# Mutating a minibinder against a bacterial tRNA methyltransferase domain protein

A tryptophan on a loop is the landmark of this site, which also takes in an extended stretch of backbone and a helical face. The target is a bacterial tRNA (guanine-N(1)-)-methyltransferase C-terminal domain-containing protein, and the binder has 75 residues. All structures and binding outcomes here are computed, not measured.

Target sequence: MASNLYLGLVHHPVYDKRGEVVTTAVTNFDIHDISRCARTFGLGAFFIITPLESQVQLVERIISHWKQGEGSVYNPTRKESLSLVRISRSIDEADHEISRLHQKKAKRIATGASSYPECIGYGGLQRLLEDRDTPFFLLFGTGWGLTQEVKESSDYVLAPIEGKGYNHLSVRSAVAIILDRLLGERPPHPALSPEGRGKG

Starting binder: QELDINFDDYEEIYIFSDKDGNDYVLLIGKDGSKQLIKIDIEDGVLYIDSIKTVDDYSIYFDDDIIIVEPNSGYQ

The two are predicted to dock like this:
């Protein structure tokens, strides 16, 4: 059964710290950690989004090595998680693939660390995700975040993770926290053990 | 020479471009060693252009933005 939630890790267009639009580095840590999160929470796919052909080709080779080469023989759980990884040259290209697969236009959800007018909350997004016929495309910006244009063209902007004066989570951490808030079951508190029951 | 890297040999792999459009792979070994490779692409095939001596460069990380600059002594 295919999930209706998809994840995009956007390497372009994103900001640098000076507000210029850049293309960020692709790293194996992001590929592995985010694919594990996506698999754990049952996402439909994890798109790496970069317009640079060198990055596309090298990432394809890295992923192929882990999925079908010596890496897959030694670590079959890595093969399973990496099977969700896709590469697209743009947000629009990934969106089109998702929308075609579901025969319905995907809803884009931008994320970010900064406040944005008219954000959707996590409870609101959880309710939207109950519509299993609509695909949703959750976008995470690398670098200093998704551009204003990407946020403005998205159907929703998700409320940021609240910080206490520090709000510079790595994208891998932001993905893990947000996916757990949207799709995870809150673990129950550990059952209280009868402490001091004749134990010494 | 075509790029032929066993990616399982490395702890971290970064794939990036600089402001001038030069493409690089930065490989960080499990012992912390660094190797910087400038690459080219022709007809969908990746080639090693040069393997850089890392100490000749300043490599800066601003989150996942990587800037490489050759060390220069202009006076």
């Amino acid at each position: 059964m295919a999930s209706n939630l998809y994840l995009g890790l956007v390497h372009h267009p994103v900001y640098d710290k000076r507000g210029e639009v850049v293309t960020t580095a692709v790293t194996n840590f992001d590929i592995h950690d985010i694919s594990r999160c996506a698999r754990t929470f049952g996402l439909g796919a994890f798109f790496i989004i970069t317009p640079l052909e060198s990055q596309v080709q090298l990432v394809e080779r890295i992923i192929s090595h882990w999925k079908q080469g010596e890496g897959s023989v030694y670590n079959p759980t890595r093969k399973e998680s990496l099977s969700l990884v896709r590469i697209s040259r743009s947000i629009d290209e990934a969106d089109h693939e998702i929308s075609r697969l579901h025969q319905k236009k995907a809803k884009r959800i931008a994320t970010g660390a900064s406040s944005y007018p008219e954000c959707i909350g996590y409870g609101g997004l959880q309710r939207l995700l109950e519509d299993r016929d609509t695909p949703f495309f959750l976008l995470f910006g690398t670098g200093w975040g998704l551009t204003q244009e990407v946020k403005e063209s998205s159907d929703y902007v998700l409320a940021p993770i609240e910080g206490k004066g520090y709000n510079h989570l790595s994208v891998r951490s932001a993905v893990a926290i947000i996916l757990d808030r949207l799709l995870g079951e809150r673990p129950p508190h550990p059952a209280l053990s009868p402490e001091g029951r004749g134990k010494g | 020479q075509e790029l032929d890297i066993n990616f399982d040999d490395y702890e971290e792999i970064y794939i990036f471009s600089d402001k001038d459009g030069n493409d690089y792979v930065l490989l960080i070994g499990k012992d912390g060693s660094k190797q910087l490779i400038k690459i080219d692409i022709e007809d969908g095939v990746l080639y090693i252009d040069s393997i850089k001596t890392v100490d000749d460069y300043s490599i800066y990380f601003d989150d996942d933005i990587i800037i490489v600059e050759p060390n220069s002594g202009y006076q």

The binder's first strand pairs with target Val26 and Asn28, while binder Asp62 meets the loop tryptophan, Trp144. Each variant mutates the running best, initially this starting binder.

## Leu46Trp

Binder Leu46, in strand 4, rests against target Gln57 and Leu58. Relative to the running best, Leu46Trp makes the predicted interaction weaker. Tryptophan reaches the same partners, but binder Ile15 loses its backbone hydrogen bond to target Gln55, so the bulk may disturb the neighboring fit.

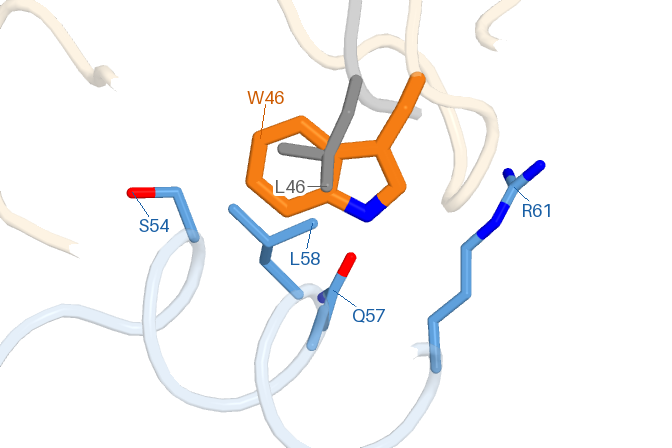
Leu46Trp beside target Gln57 and Leu58, with the old side chain gray, the new one orange and target residues blue. In every panel, a dashed line is a polar contact in that particular model; only those that persist from model to model count as bonds in the text.

## Ser17Gln

Binder Ser17, in strand 1, only grazes target Leu52 and Ser54. The binder bearing Ser17Gln is predicted to outperform the running best, and the mutation is kept. Glutamine settles against Leu52, probably because its longer side chain spans the gap.

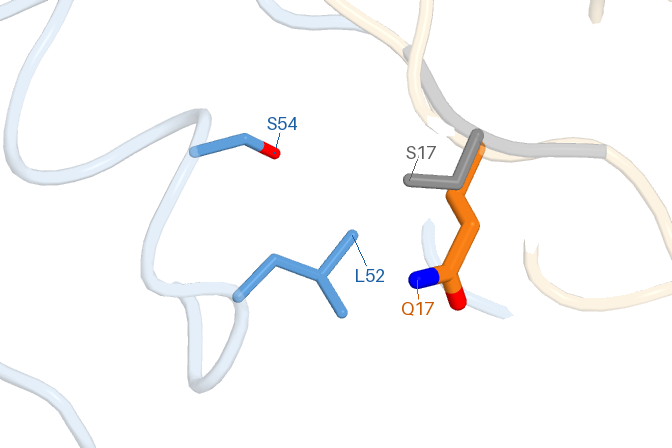
Ser17Gln with target Leu52 and Ser54.

## Glu12Asn/Ile13Gln/Val25Trp

In binder strand 1, Glu12 touches target Phe29, and Ile13 lies against target Asn28, pairing with its backbone. Val25, in strand 2, brushes target Leu58. This combination sharply weakens predicted affinity. No reliable bound arrangement emerges. Losing a hydrophobic side chain at 13 or crowding at 25 could be responsible, but the effects cannot be separated.

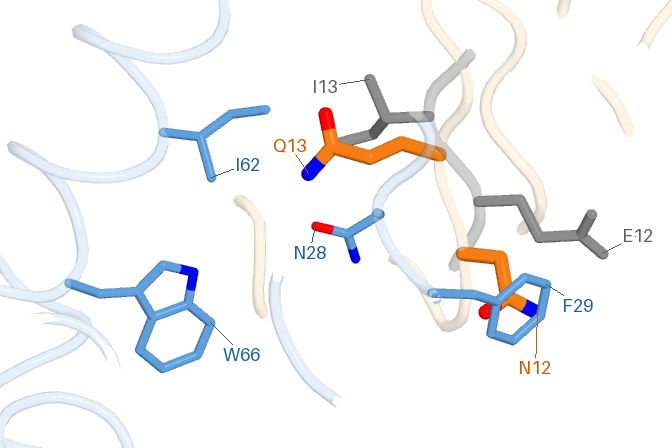
Glu12Asn and Ile13Gln with target Asn28, Phe29, Ile62 and Trp66.

## Ile15Glu

Binder Ile15, in strand 1, pairs with the backbone of target Val26 and contacts Gln55 and Leu58. Benchmarked against the running best, the Ile15Glu variant ranks far lower for predicted binding. The binder can no longer be placed with confidence. The likely cost is burying a carboxylate against a largely nonpolar surface.

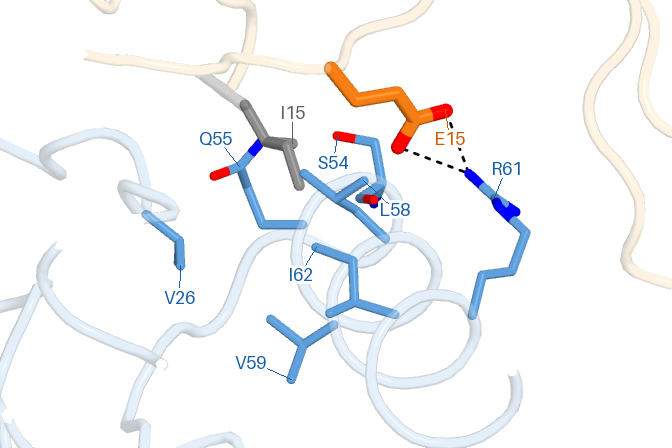
Ile15Glu among target Val26, Gln55, Leu58 and Ile62.

## Asp63Arg

Binder Asp63 sits in a loop without a lasting target contact. For the Asp63Arg variant, the computed strength of binding grows, making it the running best. Arginine hydrogen-bonds to the backbone of target Gly143 and lies against Trp144. It plausibly suits this spot because its flat, positive tip can both donate hydrogen bonds and engage an aromatic ring.

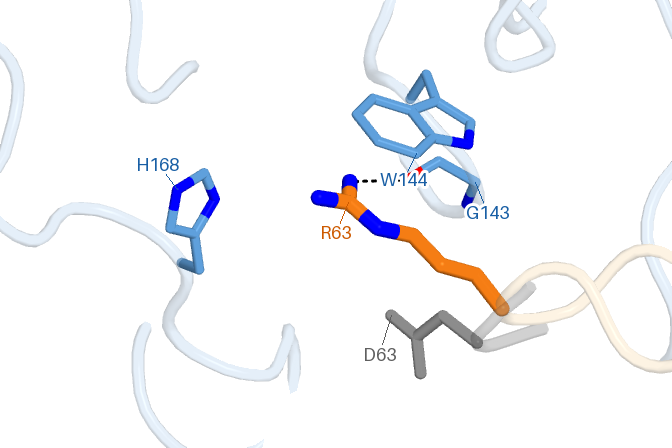
Asp63Arg with target Gly143, Trp144 and His168.

## Ile41Trp

Binder Ile41, in strand 3, touches target Ser54. Relative to the running best, Ile41Trp makes the modelled interaction weaker. The ring spreads over target Glu53, Ser54 and Gln57, while binder Ile15 loses its packing against target Val26. Covering polar residues may not repay a disturbance to strand 1.

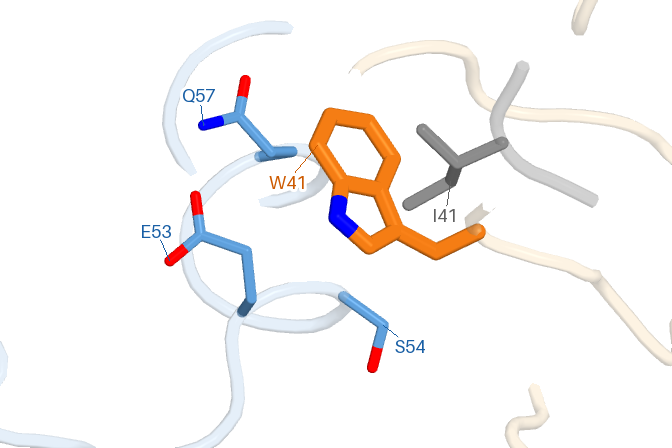
Ile41Trp with target Glu53, Ser54 and Gln57.

## Ile65Val

Binder Ile65, in strand 6, contacts target Asp16, Val22 and Thr24. The binder bearing Ile65Val is predicted to perform about like the running best, so isoleucine stays. Valine retains only Asp16, suggesting that the extra reach contributes little.

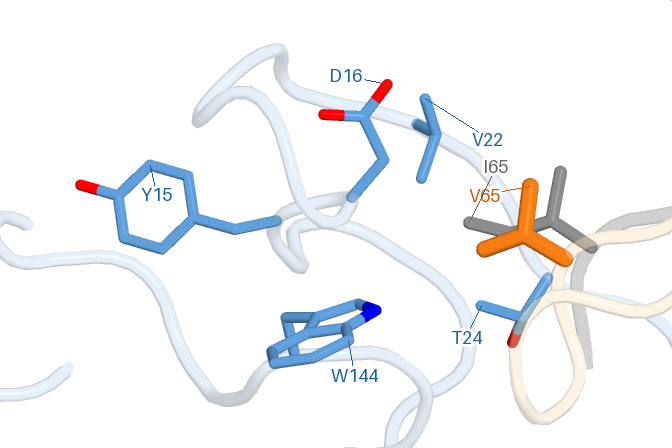
Ile65Val with target Asp16, Val22 and Thr24.

## Leu46Thr

In the running best, binder Leu46 leans on target Leu58 and Arg61. Leu46Thr leaves expected affinity roughly as is and is not adopted. Threonine still touches Leu58. Taken with the tryptophan result, this suggests that the position accepts shrinking more readily than enlargement.

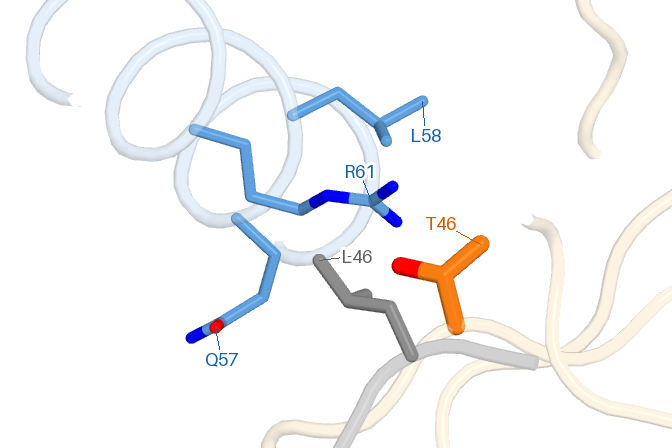
Leu46Thr with target Gln57, Leu58 and Arg61.

## Arg63Gln

Binder Arg63 engages the target's Gly143 backbone and Trp144 side chain. Benchmarked against the running best, the Arg63Gln variant ranks lower for computed binding. Glutamine finds no stable partner, and binder Asp62 loses its hydrogen bond to Trp144. A shorter, neutral amide apparently cannot stand in for arginine.

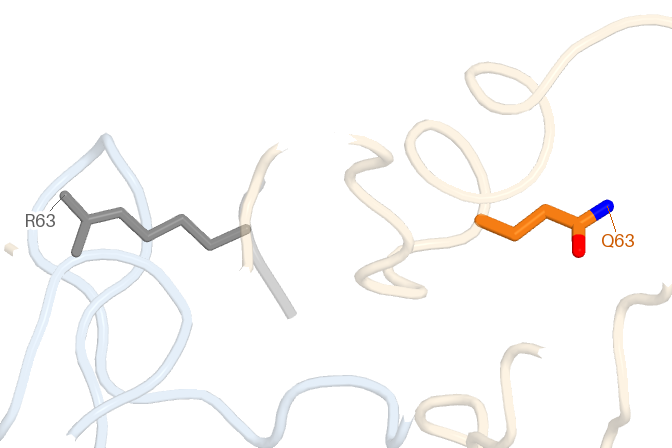
Arg63Gln, with the old binder laid onto the new pose and no target residue near enough to draw.

## Asp23Val

Binder Asp23, in strand 2, hydrogen-bonds to target Ser54 and Gln55. For the Asp23Val variant, the predicted strength of binding shrinks drastically. The model yields no dependable complex. Valine's side chain cannot accept hydrogen bonds, so the mutation probably removes a polar anchor near the start of the target helix.

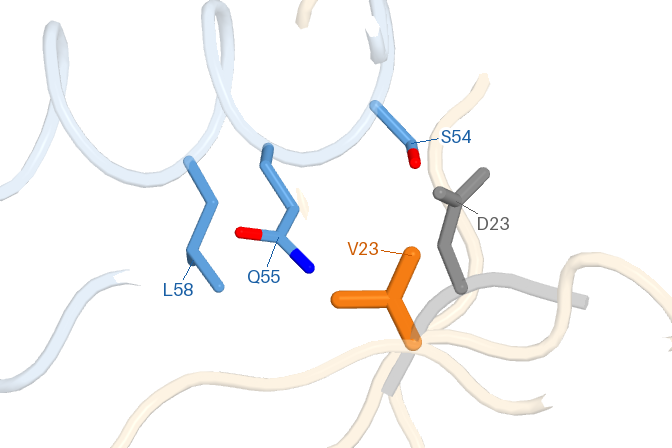
Asp23Val with target Ser54, Gln55 and Leu58.

## Gln17Thr/Arg63Tyr/Asp64Gly

Binder Gln17 touches target Leu52 and Gln55 and hydrogen-bonds to Ser54, while binder Arg63 holds target Gly143 and Trp144. Its loop neighbor Asp64 rests on target Thr24 and bonds to the Ala25 and Gly143 backbones, close to the like-charged Asp30. Relative to the running best, these mutations make the predicted interaction far weaker.

Thr17 keeps Leu52 and bonds to Gln55, and Tyr63 engages target Gly143, Trp144 and His168. Gly64 retains only the Ala25 pairing. Lost aspartate contacts and a floppier loop could explain the drop, although no mutation is tested alone.

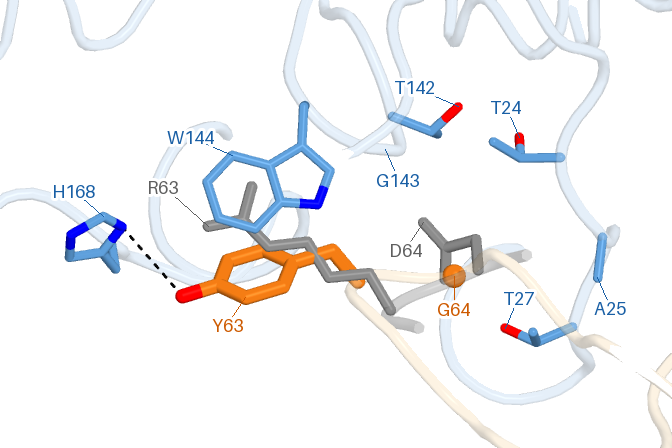
Arg63Tyr and Asp64Gly with target Thr24, Ala25, Gly143, Trp144 and His168.

## Gly44Ala

Binder Gly44, in a loop, makes glancing contact with target Gln57. The binder bearing Gly44Ala is predicted to underperform the running best by a wide margin. Alanine has no consistent contact, the binder shifts, and its Asp62 loses the hydrogen bond to target Trp144. Local contacts do not explain this; the loop may need backbone angles that favor glycine.

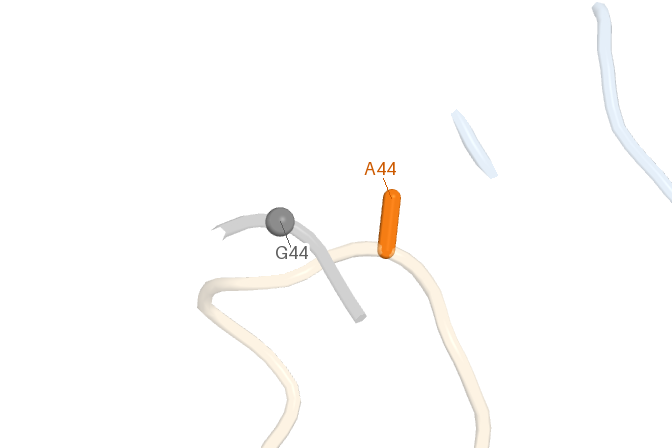
Gly44Ala, with the old binder laid onto the new pose and no target residue near enough to draw.

## Arg63Trp

Binder Arg63 again starts out against target Gly143 and Trp144. Arg63Trp weakens modelled affinity. The new ring meets target Trp144 and His168 but lacks the Gly143 hydrogen bond. Aromatic packing seems not to replace arginine's combination of charge and hydrogen bonding.

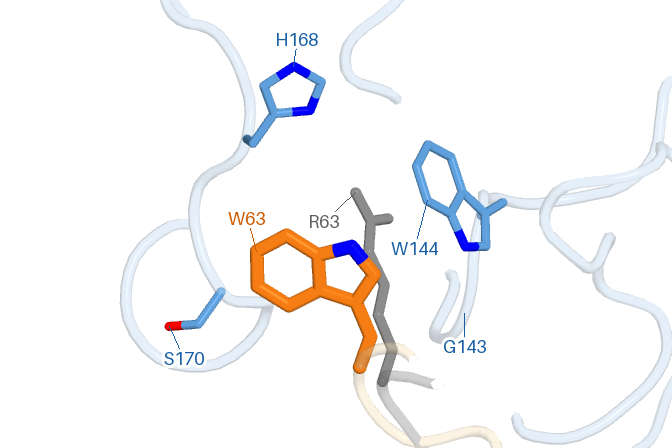
Arg63Trp with target Gly143, Trp144, His168 and Ser170.

## Gly29Lys/Ile67Tyr/Tyr74Val

Binder Gly29 in strand 2, Ile67 in strand 6 and Tyr74 in a loop all lack persistent target contacts. Benchmarked against the running best, this variant ranks higher for predicted binding and is carried forward. Of the new residues, only Tyr67 reaches the target, skimming Asp16. Elsewhere, binder Leu3 gains target Leu58 and binder Phe7 gains target Arg61, while binder Asp8 trades a salt bridge with target Arg78 for a hydrogen bond to His65. These contacts do not clearly explain the gain, and no single mutation can be credited.

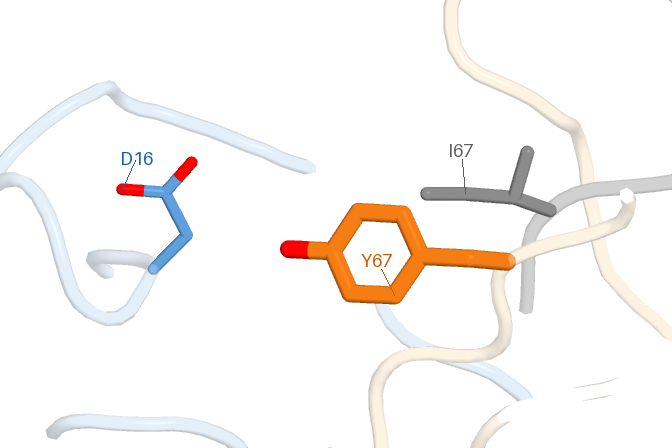
Ile67Tyr with target Asp16.

## Glu11Phe

Binder Glu11, in strand 1, makes a backbone hydrogen bond to target Asn28. For the Glu11Phe variant, the computed strength of binding persists at about the same level, and glutamate stays. Phenylalanine keeps that bond and adds contact with target Phe29, suggesting that the side chain matters little here.

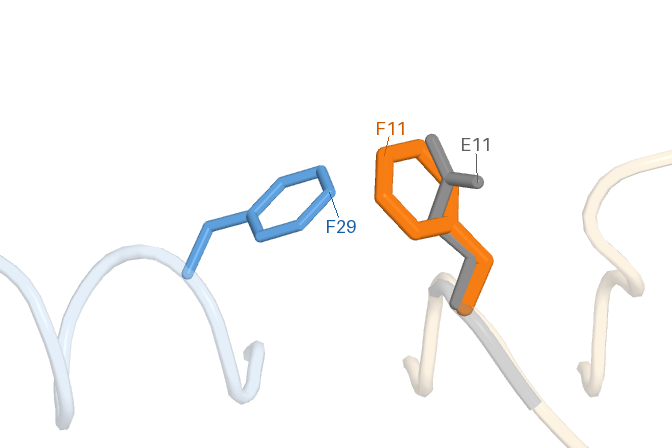
Glu11Phe with target Phe29.

## Ser17Gln/Gly29Lys/Asp63Arg/Ile67Tyr/Tyr74Val

The overall best design carries these mutations and ranks far above the start for predicted binding, with a confidently modelled interface.

Final binder: QELDINFDDYEEIYIFQDKDGNDYVLLIKKDGSKQLIKIDIEDGVLYIDSIKTVDDYSIYFDRDIIYVEPNSGVQ

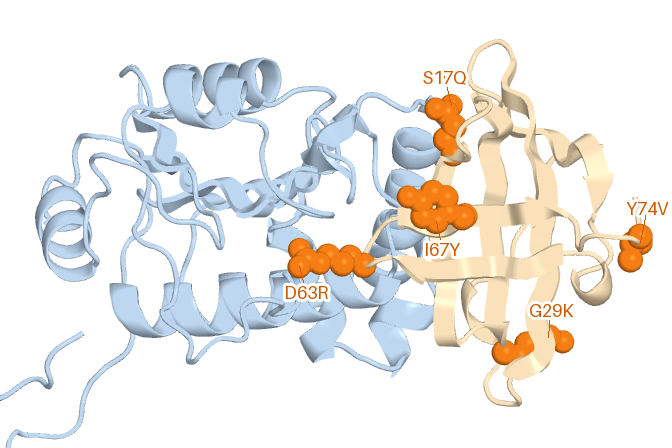
The final complex, with the target pale blue, the binder pale orange and side chains that differ from the start as orange spheres.

## What this target wants from a binder

The predictions favor a strand that pairs with target Val26 and Asn28 through binder positions 15 and 13, with hydrophobic Ile15 against target Leu58. Nearby, they favor a hydrogen-bond acceptor at binder position 23 for target Ser54, and glutamine's reach at 17 for target Leu52. At the target's Gly143 and Trp144, arginine is the best residue tried at binder position 63, flanked by Asp62 and Asp64.

On the binder, the predictions argue against a negative charge at 15, valine at 23, tryptophan at 41, 46 or 63, and even the small step from glycine to alanine at 44. Positions 11 and 65 tolerate the changes tried, and 46 accepts a smaller residue. Touching more of this target does not by itself improve predicted binding.